User: How does a binder grip a patch of β-sheet where aromatic rings lie among lysines and arginines? It has to cover greasy surface while accommodating positive charge. The target is a chorismate-binding protein from a Candidatus Bathyarchaeota archaeon, and the binder is a 94-residue helical minibinder.

Target: MVSCPNCKVKVNPLKEWTYGPKGRKGPTFQVYAFECPNCGLKFRNYLQAGQVKFTLALKEGRFRKVR

Starting binder: DELRELEEEAIFIIEYYLKRGDLSDFSRELRRLLRELRRAMRRSRRASVRIIREIIRLIRRLHPSESSMSAAVLVVYQPLMAFLRKYEAEKAAQ

Co-folded model of the target and the binder:
Amino acid sequence: MVSCPNCKVKVNPLKEWTYGPKGRKGPTFQVYAFECPNCGLKFRNYLQAGQVKFTLALKEGRFRKVR
Amino acid sequence: DELRELEEEAIFIIEYYLKRGDLSDFSRELRRLLRELRRAMRRSRRASVRIIREIIRLIRRLHPSESSMSAAVLVVYQPLMAFLRKYEAEKAAQ
């Protein structure tokens, strides 16, 4: 659960997946995808080692970095 | 549009690792291909697919298999392959 970058309501992820090594150890990017139920903003958090490294939000048909 | 989202995601991930210096083995060529990709995305889907294939070929030239790829290279490679698989699946459904 995280705050929507636009309207600050708490949002649960719709989907999650990982980029990086499978079947062996190594750092990965964990991705969480959201759609805000209040304002409709689609956004994704990209994490390494439990820390959000950047957030992309869909604005006017394009993903833009918002953090 | 899922394909556009995958392209933009791939670009942001590549840029993240380029800024960290983790892709130094092919960073010069990769920066050139990213500029070409952004131009191609404004032209057509076919143009952007061609550039994404070139990026994949660049990675595969240095790392023929996923088992030889570092974590940083895999994190870049996997979104590119996700895009290509989605594109091929949509073409096959026509």

Expert: Every structure and effect here comes from a computed assessment of the predicted interface, not from measurement.

On the starting binder's helix 1, Glu5 and Glu9 form salt bridges with target Arg44, and Glu8 with target Arg62. Further along, binder Phe12, Ile13, Tyr16 and Tyr17 cover a patch that includes target Tyr19, Phe29, Phe54 and Leu56. Helix 4 lies against target Tyr19, Phe29 and the loop at Gly20 and Pro21, while a binder loop hydrogen-bonds through its backbone to target Arg24. Each candidate is made from the running best and compared with it.

User: What does F12W+L74W do?

Expert: It brings a large predicted loss. Binder Phe12 in helix 1 rests on target Leu56 and Lys65, and binder Leu74 in helix 4 on target Gly20 and Pro21. Tryptophan may be too bulky at either site, but no reliable complex emerges to show which.

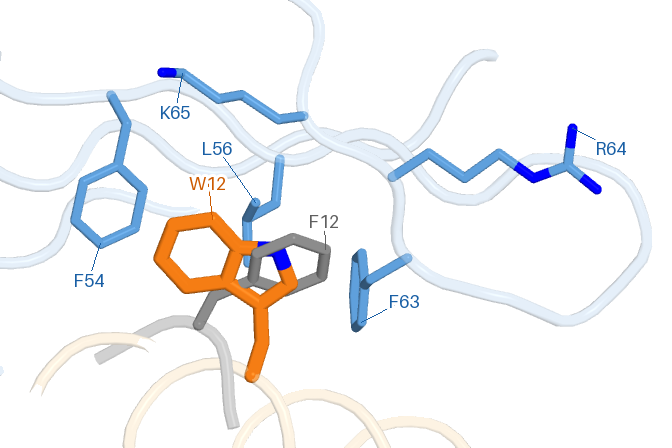
F12W near target Leu56 and Lys65, with the old side chain gray, the new one orange and target residues blue. Here and below, any dashes link polar atoms that lie close in one sampled model; the discussion ignores those that don't recur across predictions.

User: And F12E+Y17M?

Expert: This is computed to be strongly unfavorable, and the binder's placement becomes uncertain. Glutamate puts a charge where a ring covered target Leu56. Methionine lacks the ring and hydroxyl of binder Tyr17, which touches target Phe29 and hydrogen-bonds to target Gln48. Either change could be responsible.

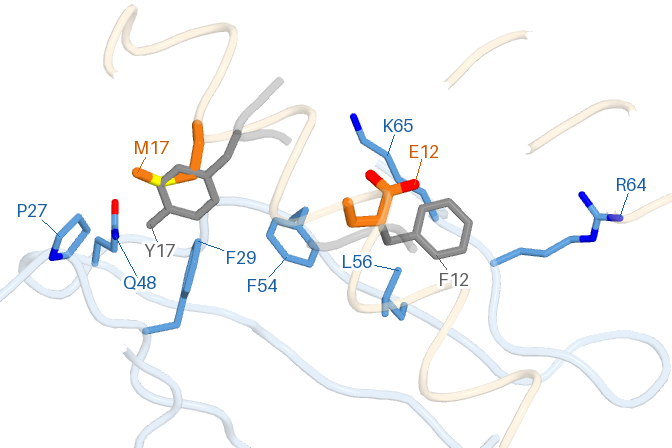
F12E+Y17M with target Phe29, Gln48, Leu56 and Lys65.

User: What about E9V+Q78V?

Expert: The pair is predicted to be very damaging, leaving no dependable pose. Binder Glu9 hydrogen-bonds to target Tyr19 and Tyr46 besides pairing with Arg44, and binder Gln78 in helix 4 bonds to the backbone of target Gly20. Valine side chains can make none of these polar links, which plausibly explains the loss.

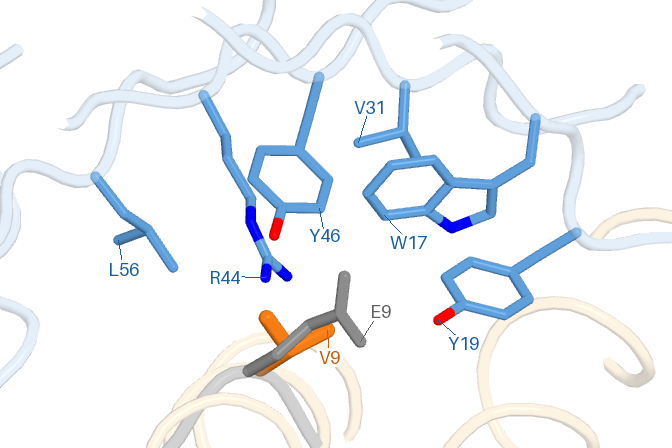
E9V laid onto the earlier pose, near target Tyr19, Arg44 and Tyr46.

User: How does E8R+V75N fare?

Expert: It is a large predicted loss, with no trustworthy docking. Arginine turns the attraction between binder Glu8 and target Arg62 into likely repulsion. Asparagine puts a polar amide where binder Val75, in helix 4, nestles against target Tyr19 and Phe29. Their effects cannot be separated.

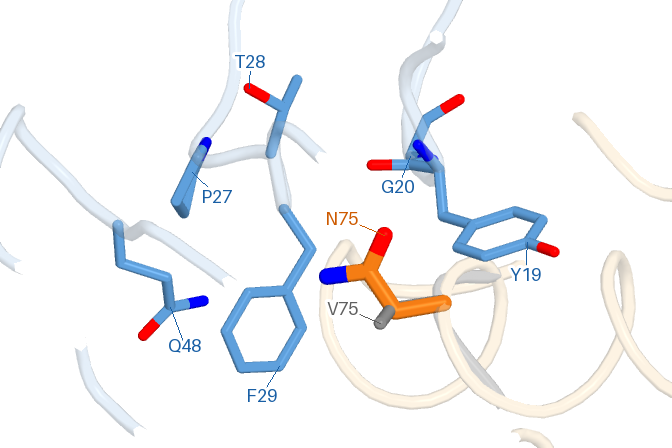
V75N laid onto the earlier pose, near target Tyr19 and Phe29.

User: What happens with L74W alone?

Expert: It is computed to be strongly unfavorable. Tryptophan still meets target Gly20 and Pro21, but binder Glu8 loses its hydrogen bond to the backbone of target Phe63, and binder Tyr16 lets go of target Gln48 and Lys53. Binder Glu5 newly touches target Leu58. The larger ring may shift how the whole binder sits.

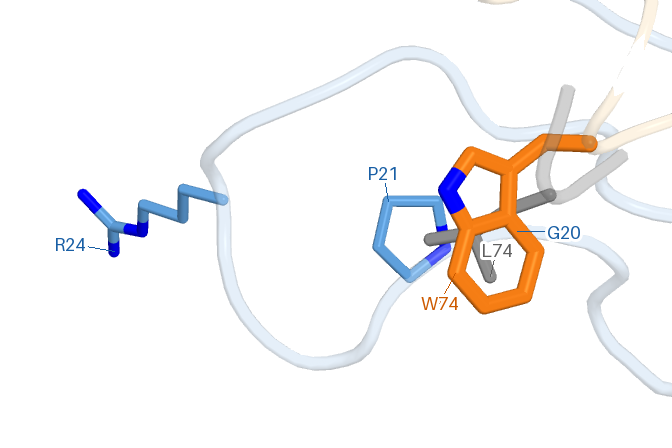
L74W beside target Gly20, Pro21 and Arg24.

User: And F12Y+I13L?

Expert: This is a predicted gain and becomes the running best. Binder Tyr12 keeps target Leu56 and Lys65 and also reaches Phe54, while binder Leu13 rests on target Tyr19 as isoleucine did. Wider aromatic coverage may help, though neither mutation is isolated. The binder Glu8 and Tyr16 contacts lost with L74W disappear here too, so they alone cannot explain that candidate's loss.

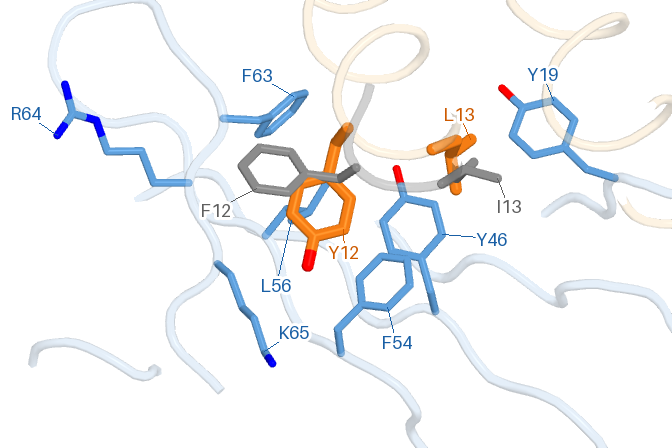
F12Y+I13L with target Tyr19, Phe54, Leu56 and Lys65.

User: What does R4Q do?

Expert: It is predicted to be very damaging. Binder Arg4, early in helix 1, only grazes target Gly61, whereas glutamine lies against it and hydrogen-bonds to its backbone. Binder Gln78 loses its packing against target Gly20, but these contacts do not explain so large a drop.

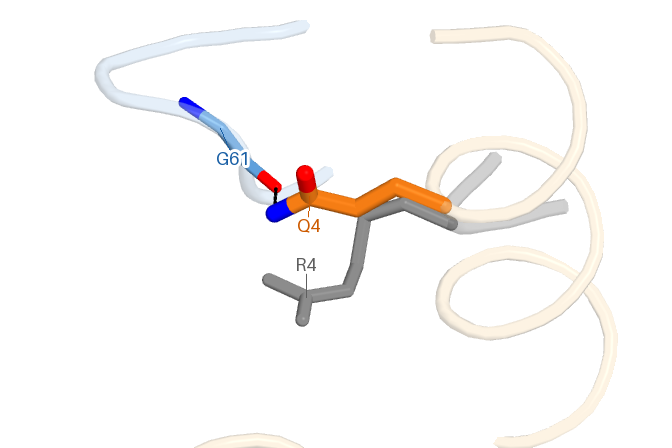
R4Q beside target Gly61.

User: How about E5H?

Expert: The predicted loss is large, and the binder has no reliable placement. In the running best, binder Glu5 forms salt bridges with target Lys42 and Arg44 and leans on Phe63. Histidine is mostly neutral, so the result suggests that this basic patch needs a negative partner.

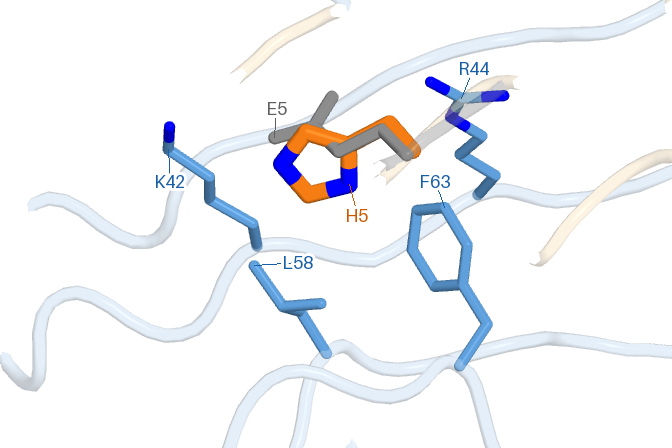
E5H laid onto the earlier pose, near target Lys42, Arg44 and Phe63.

User: What comes of L62E+S67E?

Expert: The pair is predicted to be advantageous, and both mutations carry forward. Binder position 62, in helix 3, has no steady target contact with either side chain, and loop position 67 only brushes target Arg24 before and after. Binder Glu5 gains a contact with target Leu58. Added negative charge may suit this basic surface, but the direct contacts offer little explanation.

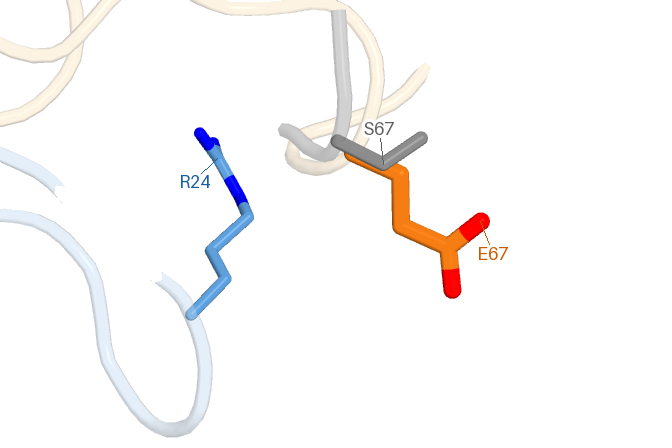
S67E near target Arg24.

User: And E8D+E9W?

Expert: This candidate is computed to be strongly unfavorable, with no convincing complex. Aspartate shortens the reach of binder Glu8 toward target Arg62 and Phe63. Tryptophan removes the binder Glu9 carboxylate that links target Tyr19, Arg44 and Tyr46. Losing that network is a plausible cause, though both mutations may contribute.

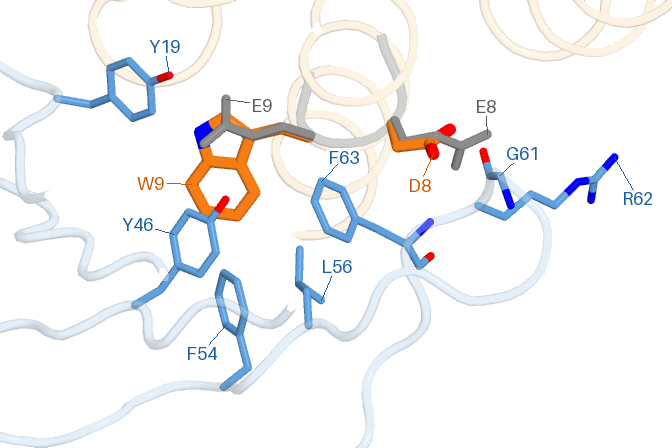
E8D+E9W laid onto the earlier pose, near target Tyr19, Tyr46, Arg62 and Phe63.

User: What about Y16I+V75A?

Expert: It gives a large predicted loss and an uncertain pose. Binder Tyr16 covers target Phe29 and Phe54, while binder Val75 meets target Tyr19 and Phe29. Both replacements are smaller and probably leave these rings less well covered.

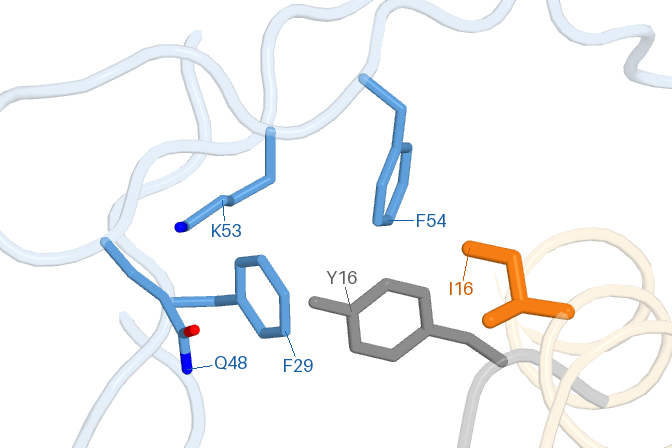
Y16I laid onto the earlier pose, near target Phe29 and Phe54.

User: How does Y12A+V75M fare?

Expert: It is predicted to be very damaging. Binder Ala12 keeps target Phe54 but gives up Leu56 and Lys65. Binder Met75 adds contacts with target Gly20 and Pro21 and a backbone hydrogen bond to Tyr19. Some packing appears elsewhere, yet binder Glu5 slips off target Phe63, Glu8 leaves target Arg62, and Glu9 loses its hydrogen bond to target Tyr19. The new contacts apparently cannot make up for a disturbed helix 1.

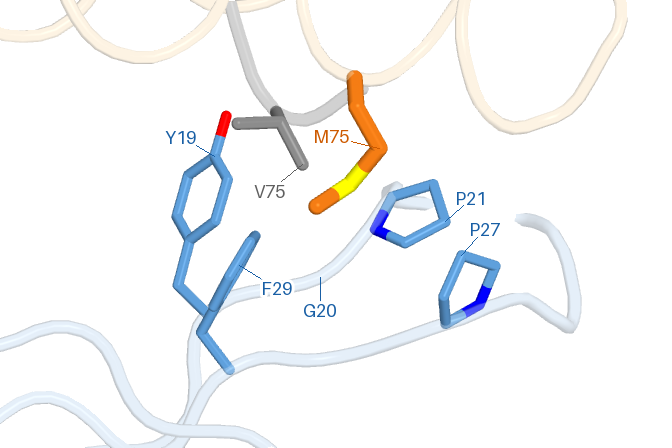
V75M with target Tyr19, Gly20, Pro21 and Phe29.

User: What does Y12M do?

Expert: It is computed to be strongly unfavorable, and no dependable binding arrangement remains. Methionine is hydrophobic but flexible, and lacks the flat face that binder Tyr12 presents to target Phe54, Leu56 and Lys65. This single mutation suggests that ring shape matters here as well as greasiness.

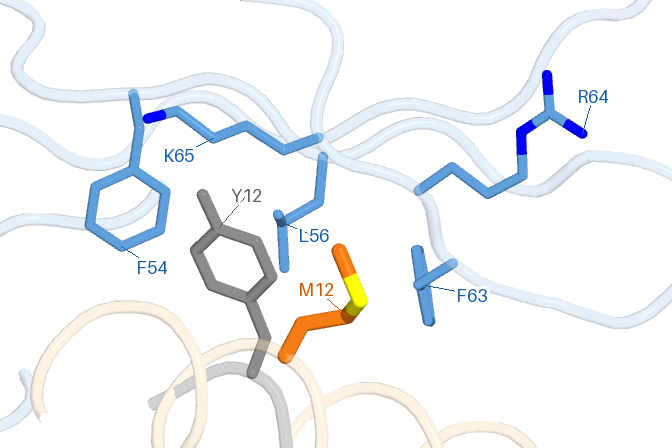
Y12M with target Phe54, Leu56 and Lys65.

User: And L74V?

Expert: That is a predicted loss. Valine still touches target Gly20 and Pro21, though binder Glu5 loses target Leu58. Since tryptophan is also unfavorable here, leucine's intermediate size seems to fit this loop better than either.

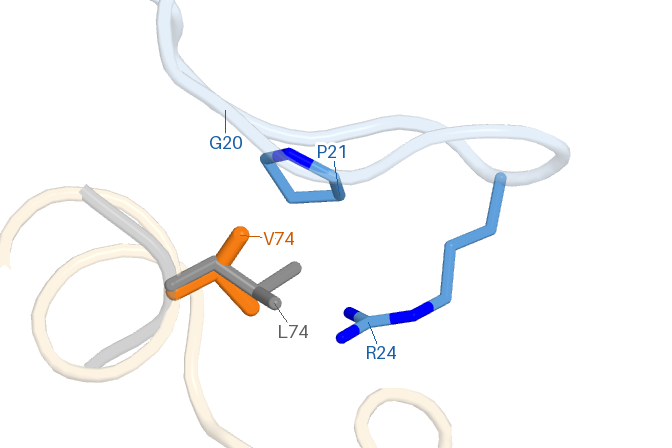
L74V beside target Gly20, Pro21 and Arg24.

User: What about E66V+V75F?

Expert: The predicted loss is large. Binder loop position 66 keeps its hydrogen bond to target Arg24, since that bond uses the binder's backbone. Binder Phe75 extends to target Pro21 and Pro27, and helix 1 gains some contacts. However, binder Glu5 loses its salt bridge to target Arg44, and binder Glu9 detaches from target Tyr19. The bulky ring may wedge the binder out of position.

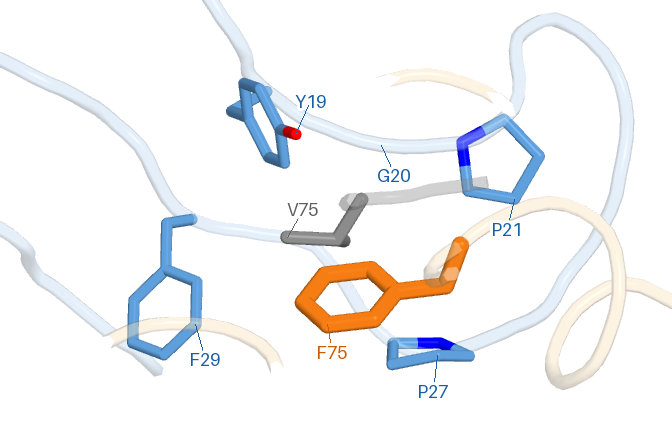
V75F with target Tyr19, Pro21, Pro27 and Phe29.

User: What happens with E67S?

Expert: The reversion is predicted to be tolerated, with essentially no change, and the running best keeps Glu67. Either side chain only skims target Arg24. This suggests that the earlier paired gain owes more to L62E, despite its lack of steady contact.

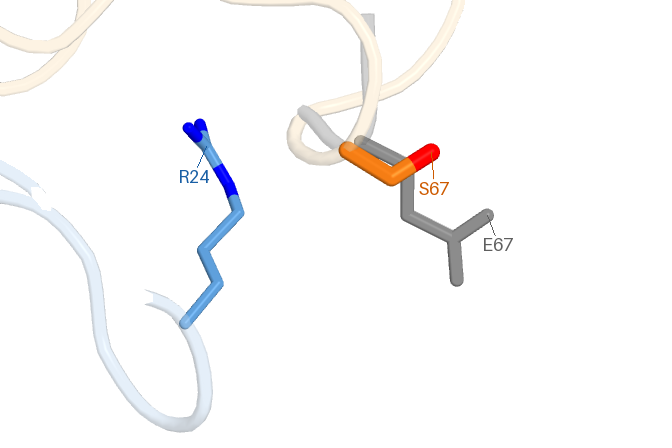
E67S near target Arg24.

User: How about V75I?

Expert: It is computed to be favorable and joins the running best. Isoleucine retains target Tyr19 and Phe29 and adds Gly20, while binder Glu8 regains its hydrogen bond to the backbone of target Phe63. One extra carbon on a β-branched side chain probably fills spare room without the disruption seen in the methionine and phenylalanine candidates.

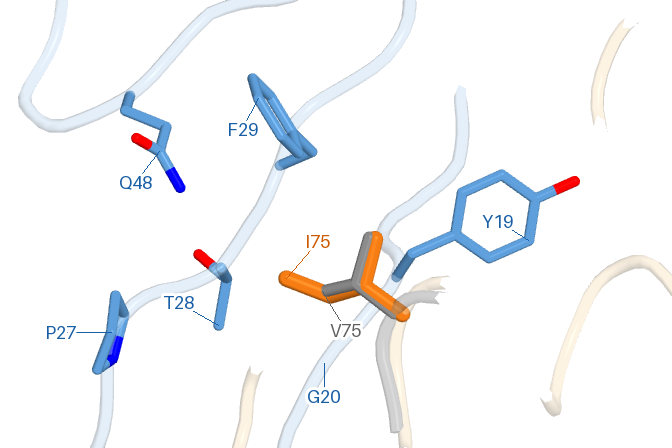
V75I with target Tyr19, Gly20 and Phe29.

User: And E9V+L13I?

Expert: This is predicted to be very damaging, with no reliable pose. Binder position 13, against target Tyr19, merely returns to the isoleucine that the starting design accommodates. Suspicion therefore falls on removing binder Glu9 and its bonds to target Tyr19, Arg44 and Tyr46, although that mutation is not isolated.

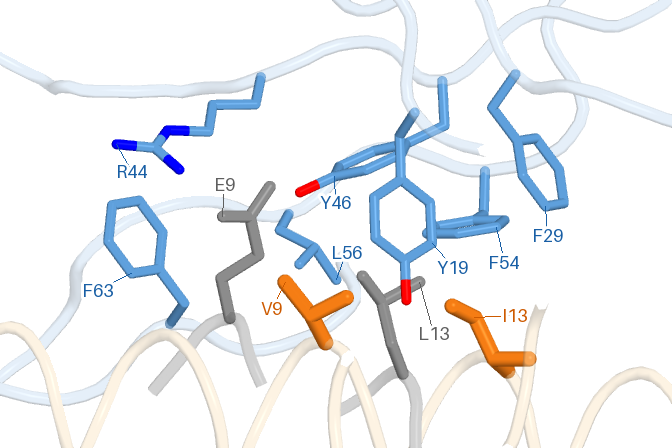
E9V+L13I with target Tyr19, Arg44 and Tyr46.

User: What does E8L+E66S do?

Expert: It is computed to be unfavorable. Binder Leu8 still lies against target Arg62 and Phe63 but cannot hydrogen-bond to the latter's backbone, while binder Ser66 preserves the backbone link to target Arg24. The lost bond may matter, as may removing negative charge near these arginines.

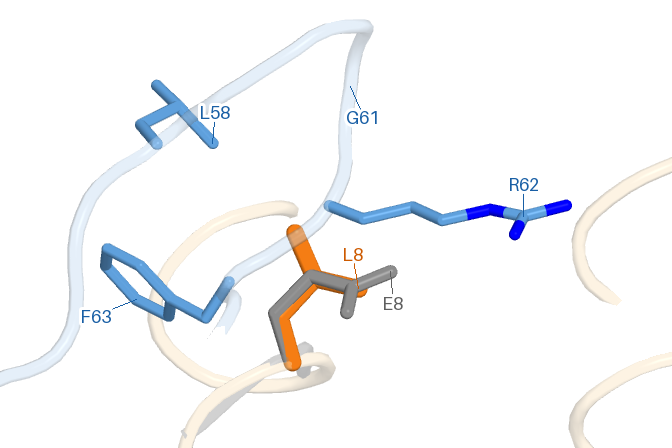
E8L beside target Arg62 and Phe63.

User: Which design is best overall, and what does this target want?

Expert: The best carries F12Y+I13L+L62E+S67E+V75I, a large predicted gain over the start, with a confidently modelled interface.

Its sequence: DELRELEEEAIYLIEYYLKRGDLSDFSRELRRLLRELRRAMRRSRRASVRIIREIIRLIRREHPSEESMSAAVLIVYQPLMAFLRKYEAEKAAQ

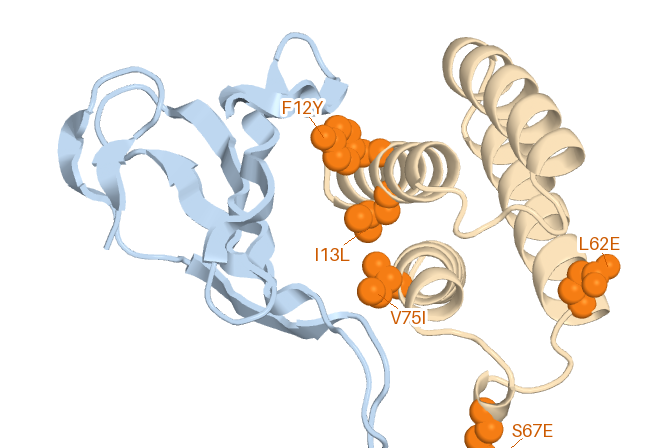
The final complex, with the target pale blue, the binder pale orange and side chains that differ from the start as orange spheres.

The predictions favor glutamates at binder positions 5, 8 and 9, facing target Lys42, Arg44 and Arg62, with Glu9 also bonding to target Tyr19 and Tyr46. Further along helix 1, they favor tyrosine at 12 with leucine at 13, and keeping the rings at 16 and 17 over target Phe29. On helix 4 they favor medium aliphatic side chains, leucine at 74 and isoleucine at 75, with Gln78 retained for its bond to target Gly20. The binder loop holds target Arg24 through backbone atoms, while binder Arg4 and Glu62 appear useful for reasons the contacts leave open.

The predictions disfavor removing the helix 1 acids, giving up the ring at 12, and enlarging or shrinking Leu74. Candidates with a polar, tiny or much larger residue at 75 also lose, although that lesson, like those for positions 8, 9, 13, 16, 17 and 78, rests on paired mutations. Extra contacts seem worthwhile only when the network of salt bridges and hydrogen bonds around target Tyr19 and Arg44 stays intact.